# Fitting a helical minibinder to a DUF6457 protein

The target is a DUF6457 domain-containing protein from Actinomycetes, and the sequence used here may represent a single domain of it. Its binding site is a largely helical surface rich in nonpolar side chains, with an arginine and a histidine among the polar exceptions.

Target sequence: MSDHDSVLQAWVFEVSQELGLTVETDVETLLDLAGTAAHAVVRPAAPLTTFLAGAALAQGRTLEEVVAAVERVVAARDSSSPDPH

Starting minibinder, 92 residues: MDDDDDDVDELLKIGDKLVDASIKEIKKNGAKNAKAMAVQSFISFYLGLYKFVLDDSDDDDDDDTEKKLEKVEKDFKKNLKKIIKAIEENKS

Modelled complex:
Amino acid sequence: MSDHDSVLQAWVFEVSQELGLTVETDVETLLDLAGTAAHAVVRPAAPLTTFLAGAALAQGRTLEEVVAAVERVVAARDSSSPDPH
Amino acid sequence: MDDDDDDVDELLKIGDKLVDASIKEIKKNGAKNAKAMAVQSFISFYLGLYKFVLDDSDDDDDDDTEKKLEKVEKDFKKNLKKIIKAIEENKS
């Protein structure tokens, strides 16, 4: 793990504690998901996808469920674009 | 004033709208029911925006990238304060 990833995980933990929340956030997985969305869709999809992931986690979904859902959407989009300009 | 700032500025504007929606949920459903969603989605958005800025510039040692990250951090702190205020005002 890079020092950068560790710093972000500590930041998330500290902010969550100040707000009185028990937030289990896997920063590495979220950043990987952001990269997946950016590559598969458009680069600005990265922050939008991680926003939706955070909302789903807060509703009780697991991060595994979120990743699988995003991968299914990406796969469906790749299958439906057989003719590139 | 450059084109690169427009992309980050547009995403920051989207972030402001998402924070506003989160605050509306806190006001509607109370902080106990909406706090986790608002905070967790807020933090996750800014993590993704941080990666967007780094990926937009392959080289993170230029001044333009640092200025974009400073904008993101400023906007993060501003909107965090708004969310905390909404939570405090809508406890229960």

All structures and outcomes described here come from computational prediction, and none has been measured in a laboratory.

At the start, the binder's second helix makes most of the contacts, lying against target residues that include L8, V12, T50, F51 and R43. Its first helix meets target P44, P47 and F51, and its third meets target W11, V15 and L19. Each variant is compared with the parent sequence, the best design up to that point, and its swaps carry forward only if it becomes the new parent.

## S to F at position 44, F to M at position 52

Swapping S to F at position 44 and F to M at position 52 is predicted to strengthen binding. The serine touches only target T50. Phenylalanine keeps the backbone hydrogen bond there and also reaches target T25, L30, A53, G54 and L57, while methionine stays against target R43 but gives up P44. Filling a nonpolar hollow is the likely benefit, although the swaps are not tested separately. Both enter the parent sequence.

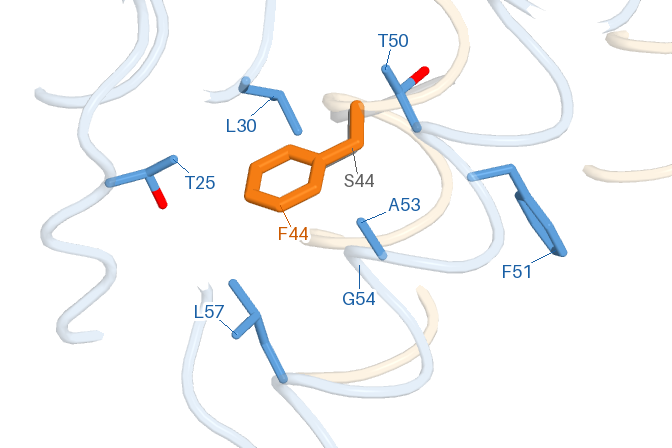
S to F at binder position 44, with the old side chain in gray, the new one in orange and target residues, including T25, L30, T50 and L57, in blue. These views use one predicted model apiece and draw its polar contacts as dashes; a bond that most other predictions lack is treated as absent in the text.

## V to W at position 39, Q to E at position 40

With V to W at position 39 and Q to E at position 40, predicted affinity is essentially unchanged. Tryptophan retains target L21 but loses L19, so its bulk brings no new partner. Glutamate trades contact with target V23 for a hydrogen bond to the A58 backbone. Gains and losses may cancel, and the parent stands.

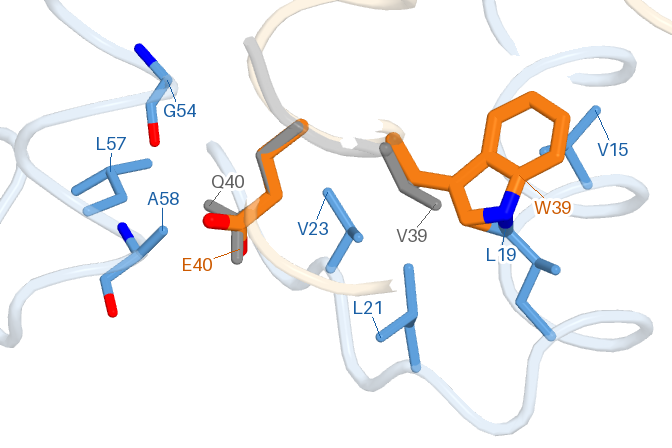
V to W at position 39 and Q to E at position 40, beside target L19, L21, G54 and A58.

## F to R at position 45, L to Y at position 47

Changing F to R at position 45 and L to Y at position 47 is predicted to destabilize the complex severely. In the parent, binder F45 rests on target P47 and F51, and binder L47 on target L8, V12 and L30. The variant cannot be placed reliably. A charge on one nonpolar patch, or a bulky phenol on the other, could be responsible.

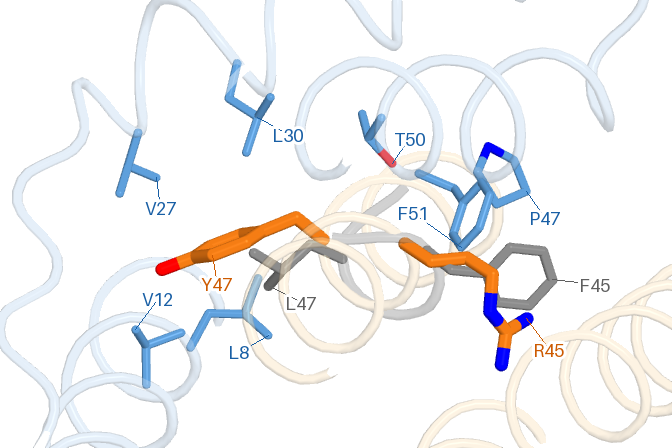
F to R at position 45 and L to Y at position 47, with target L8, V12, P47 and F51.

## K to I at position 51, M to D at position 52

Predicted affinity falls sharply with K to I at position 51 and M to D at position 52. The parent's lysine lies along target L31 and A34, and its methionine against target R43. Aspartate might seem a natural partner for arginine, but no dependable binding arrangement emerges. The shorter replacements may lack the necessary reach.

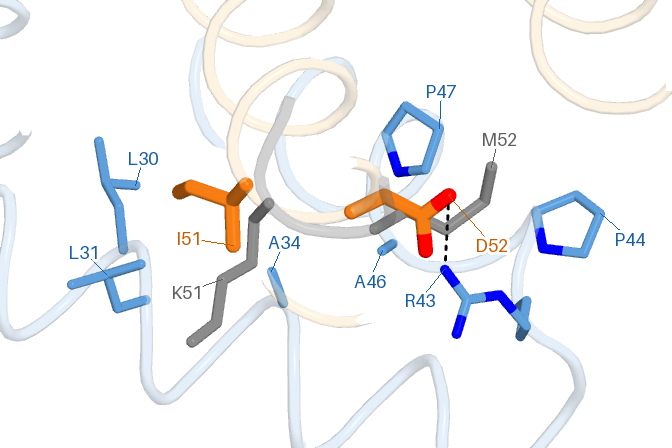
K to I at position 51 and M to D at position 52, near target L31, A34 and R43.

## V to I at position 39, F to M at position 45

The variant with V to I at position 39 and F to M at position 45 is far inferior by the score. Both swaps preserve nonpolar character, yet the binder's placement becomes uncertain. Since position 39 has already accepted tryptophan, suspicion falls on the loss of the aromatic ring against target P47 and F51.

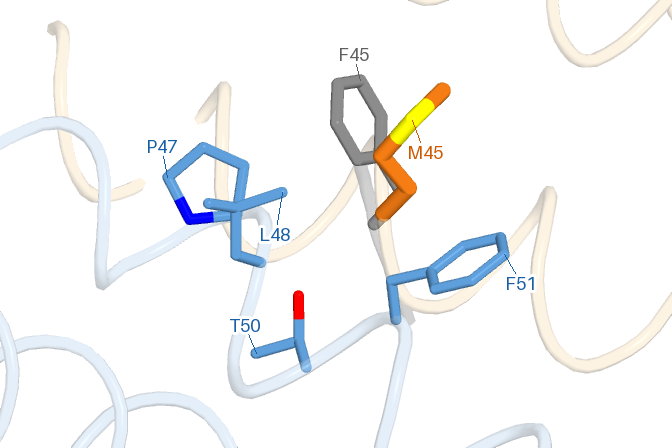
F to M at position 45, with target P47, L48, T50 and F51.

## F to R at position 44, D to E at position 56

Swapping F to R at position 44 and D to E at position 56 is predicted to weaken binding. Arginine forms hydrogen bonds to target T25 and the E24 backbone but loses A53 and G54. Glutamate preserves the salt bridge to target R43, though not the packing against it. The new hydrogen bonds probably fail to repay the cost of putting a charge in a nonpolar hollow.

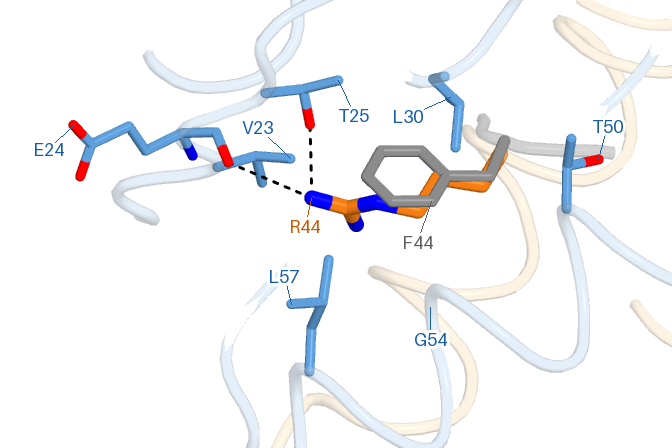
F to R at position 44, among target E24, T25, L30, T50 and L57.

## L to D at position 47, L to V at position 80

Predicted affinity falls with L to D at position 47 and L to V at position 80. The first leucine covers target L8, V12 and L30, and the second touches target V15. The variant's geometry is too uncertain to interpret, but burying a carboxylate among these hydrocarbon side chains would plausibly be costly.

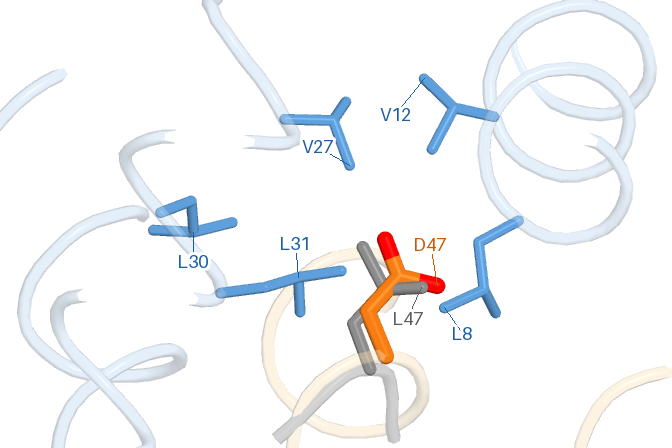
L to D at position 47, facing target L8, V12 and L30.

## D to L at position 4, V to L at 39, I to L at 43, E to Q at 73

Together, D to L at position 4, V to L at position 39, I to L at position 43 and E to Q at position 73 are predicted to stabilize the complex greatly. Binder L4 rests on target R43, whereas the aspartate has no lasting partner. Position 43 moves from target V12 to W11 and V15, perhaps because leucine branches farther from the backbone. Binder L39 keeps target L21 but loses L19, and binder Q73 makes no stable contact.

Leucine also favors helices more than the residues it replaces, which may contribute. No single swap can take the credit, and all four join the parent sequence.

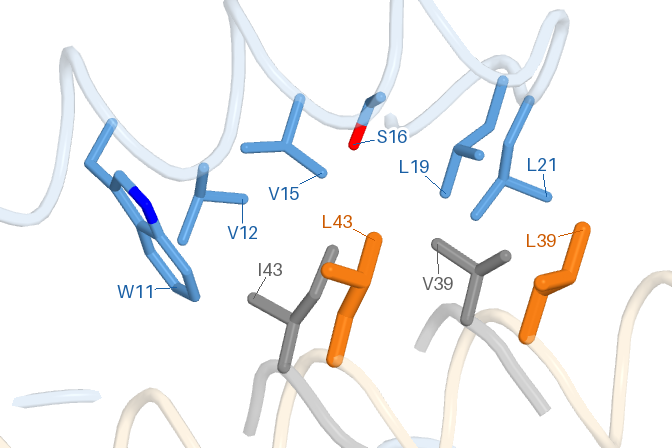
V to L at position 39 and I to L at position 43, with target W11, V12, V15 and L21.

## L to E at position 54, D to K at position 63

The variant carrying L to E at position 54 and D to K at position 63 is inferior by the score. Leucine sits against target H4 and L8, whereas glutamate hydrogen-bonds to target S2 and H4 and approaches the negative charge of D5. Position 63 has no regular partner in either form, so lost packing and repulsion are the likely causes.

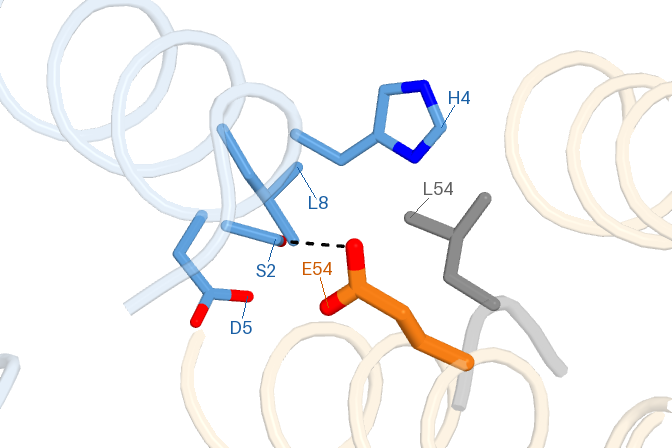
L to E at position 54, near target S2, H4, D5 and L8.

## L to Q at position 47, L to K at 54, D to Q at 56, D to F at 60

Combining L to Q at position 47, L to K at position 54, D to Q at position 56 and D to F at position 60 is predicted to weaken binding. The binder shifts, and its Q47 keeps target L30 while losing L8, V12 and L31. Binder K54 and F60 both let go of target H4, and the salt bridge from position 56 to target R43 becomes a hydrogen bond. Any of these losses could matter.

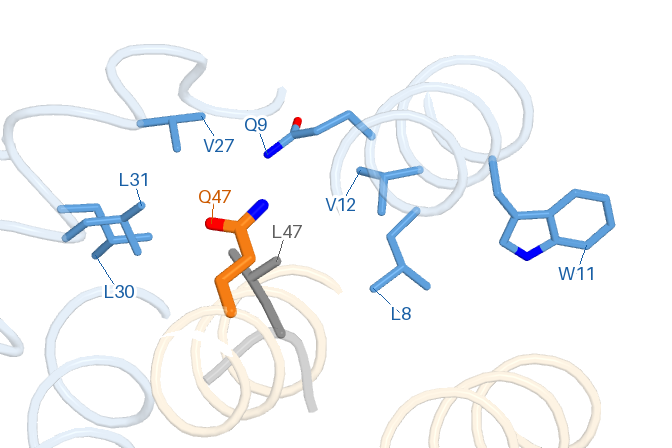
L to Q at position 47, with target L8, V12, L30 and L31.

## D to N at positions 2 and 16

Swapping D to N at positions 2 and 16 leaves predicted affinity about level. Binder N2 gains a backbone hydrogen bond with target R43, while N16 stays out of steady contact. A bond from a probably mobile chain end may be worth little, and the parent is retained.

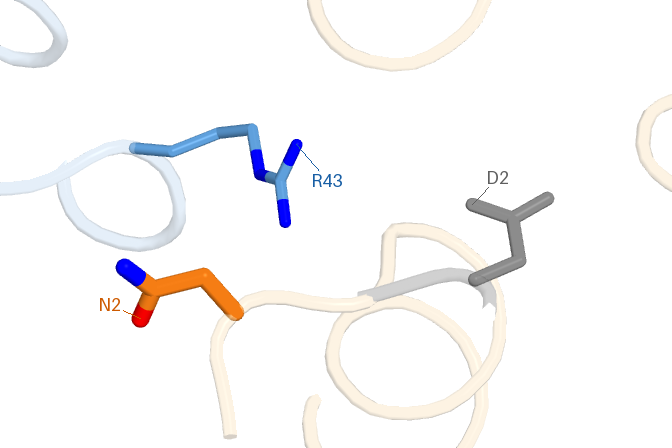
D to N at position 2 beside target R43, with the old binder superimposed on the new pose.

## Q to N at position 40, L to E at position 54

Predicted affinity falls steeply with Q to N at position 40 and L to E at position 54. Asparagine, one methylene shorter, loses glutamine's hydrogen bond to the backbone of target G54. Glutamate again approaches target D5, and the salt bridge from binder K51 to that residue disappears. The decline exceeds that of the earlier E54 variant, suggesting that length matters at position 40.

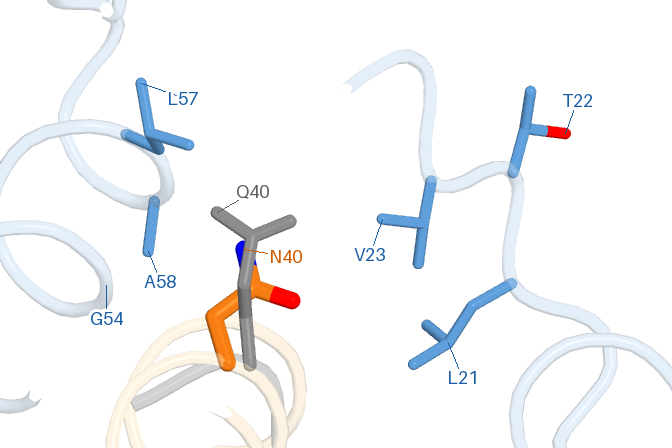
Q to N at position 40, near target V23, G54, L57 and A58.

## D to Y at position 7, L to G at position 54

Changing D to Y at position 7 and L to G at position 54 is predicted to destabilize the complex markedly. Tyrosine lies against target R43 and P44 but cannot replace aspartate's salt bridge to R43. Glycine leaves target L8 and only grazes H4, and it may also loosen the binder's second helix.

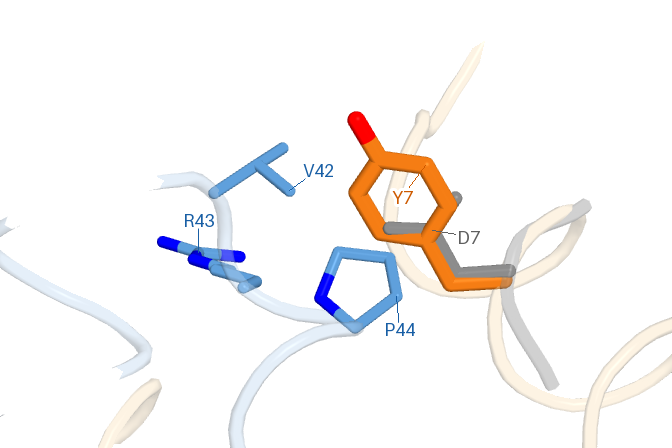
D to Y at position 7, with target V42, R43 and P44.

## S to W at position 41, L to M at position 80

By the score, S to W at position 41 with L to M at position 80 is far inferior. Both positions keep their target partners, F51 and A55 for the first and L19 for the second. However, binder M37 loses target A55, A58 and Q59, which suggests that the large indole wedges this part of the interface apart.

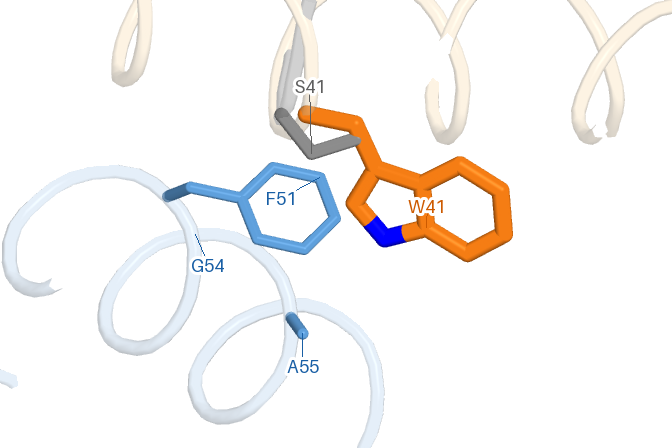
S to W at position 41, against target F51, G54 and A55.

## G to T at position 48, D to R at position 60

Swapping G to T at position 48 and D to R at position 60 is predicted to weaken binding. Threonine presses on target A46, P47 and T50, which glycine only skims, and hydrogen-bonds to T50. Arginine loses aspartate's hydrogen bond to target H4. Either that loss outweighs the added contacts, or threonine may be crowding a close approach between helices.

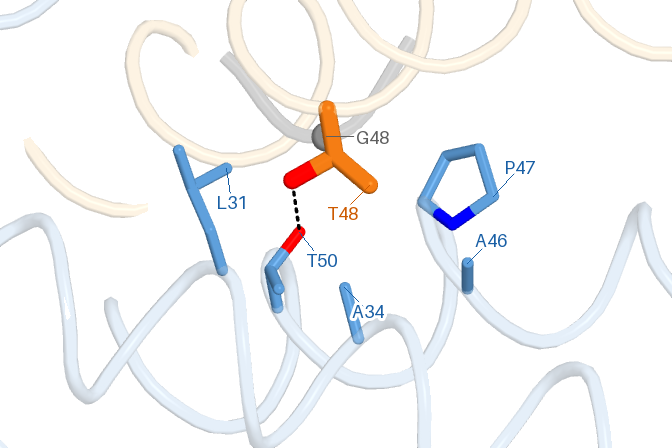
G to T at position 48, beside target A46, P47 and T50.

## L to D at position 4, F to S at position 44

Reverting L to D at position 4 and F to S at position 44 makes predicted affinity fall sharply. Aspartate gains a salt bridge to target R43, but serine keeps only target T50, abandoning V23, T25, L30 and G54. This supports the value of a ring at position 44, though the loss of binder L4 may share the blame.

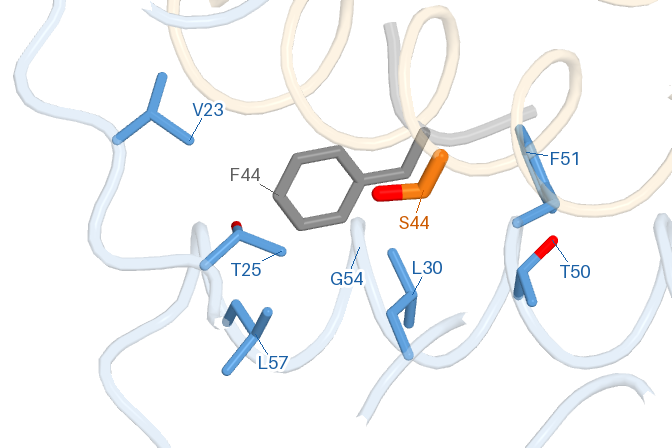
F to S at position 44, among target V23, T25, L30, T50 and G54.

## L to A at position 11, I to L at position 84

Predicted affinity rises with L to A at position 11 and I to L at position 84. Alanine largely withdraws from target P44, P47 and L48, while binder L84 settles onto target L19, which isoleucine hardly reaches. Binder L43 also gains target V12 and S16, so the smaller residue may let the helices seat differently. Both swaps are carried forward.

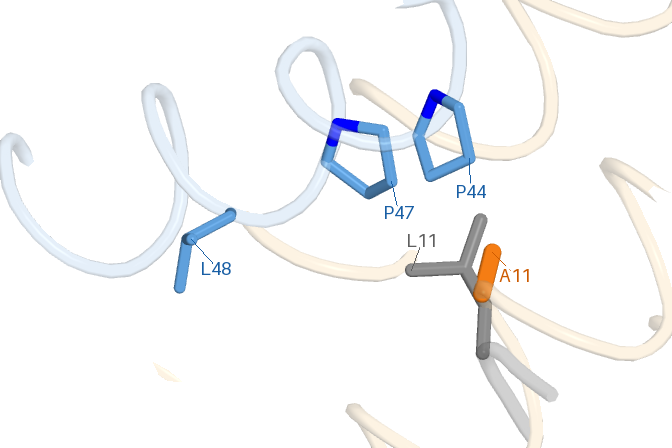
L to A at position 11, with target P44, P47 and L48.

## M to S at position 1, A to E at position 36

The variant with M to S at position 1 and A to E at position 36 is superior by the score. Position 1 has no persistent partner, and position 36 only brushes target L21 and A58 before and after. Binder L4 regains contact with target R43, but the swapped residues' own contacts do not explain the gain. Both swaps are kept.

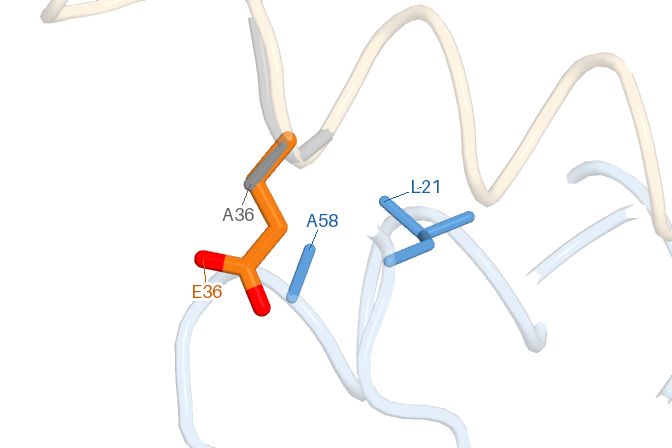
A to E at position 36, near target L21 and A58.

## The resulting design

This last variant is the best overall and is predicted to bind far more strongly than the starting design, with a confidently modelled interface.

Final sequence: SDDLDDDVDEALKIGDKLVDASIKEIKKNGAKNAKEMALQSFLFFYLGLYKMVLDDSDDDDDDDTEKKLEKVQKDFKKNLKKILKAIEENKS

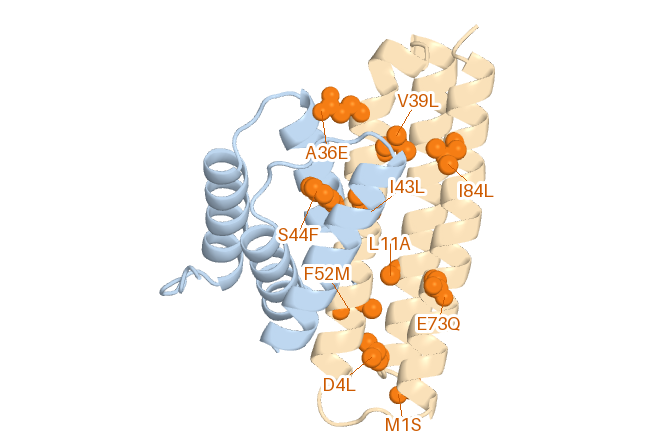
The whole final complex, with the target in pale blue, the binder in pale orange and side chains that differ from the start as orange spheres.

## What this target wants from a binder

Because the swaps come in groups, preferences at single positions are inferences. The predictions favor a nonpolar face on the binder's second helix, with phenylalanine at position 44 between target L30, T50 and G54, and another at 45 against target P47 and F51. They favor leucine at 43 for target W11 and V15, at 47 for target L8 and L30, and at 54 for target H4 and L8. Leucines at 39 and 84 extend that face to target L21 and L19.

Around this core, the favored design pairs binder D7 and D56 with target R43, and binder K51 with target D5, while binder Q40 reaches the backbone of target G54. Small side chains appear to suit binder positions 11, 41 and 48. The predictions argue against charged or small polar residues in the nonpolar core, an acid at 54 beside target D5, and extra bulk where the helices already sit close, even when such swaps add hydrogen bonds.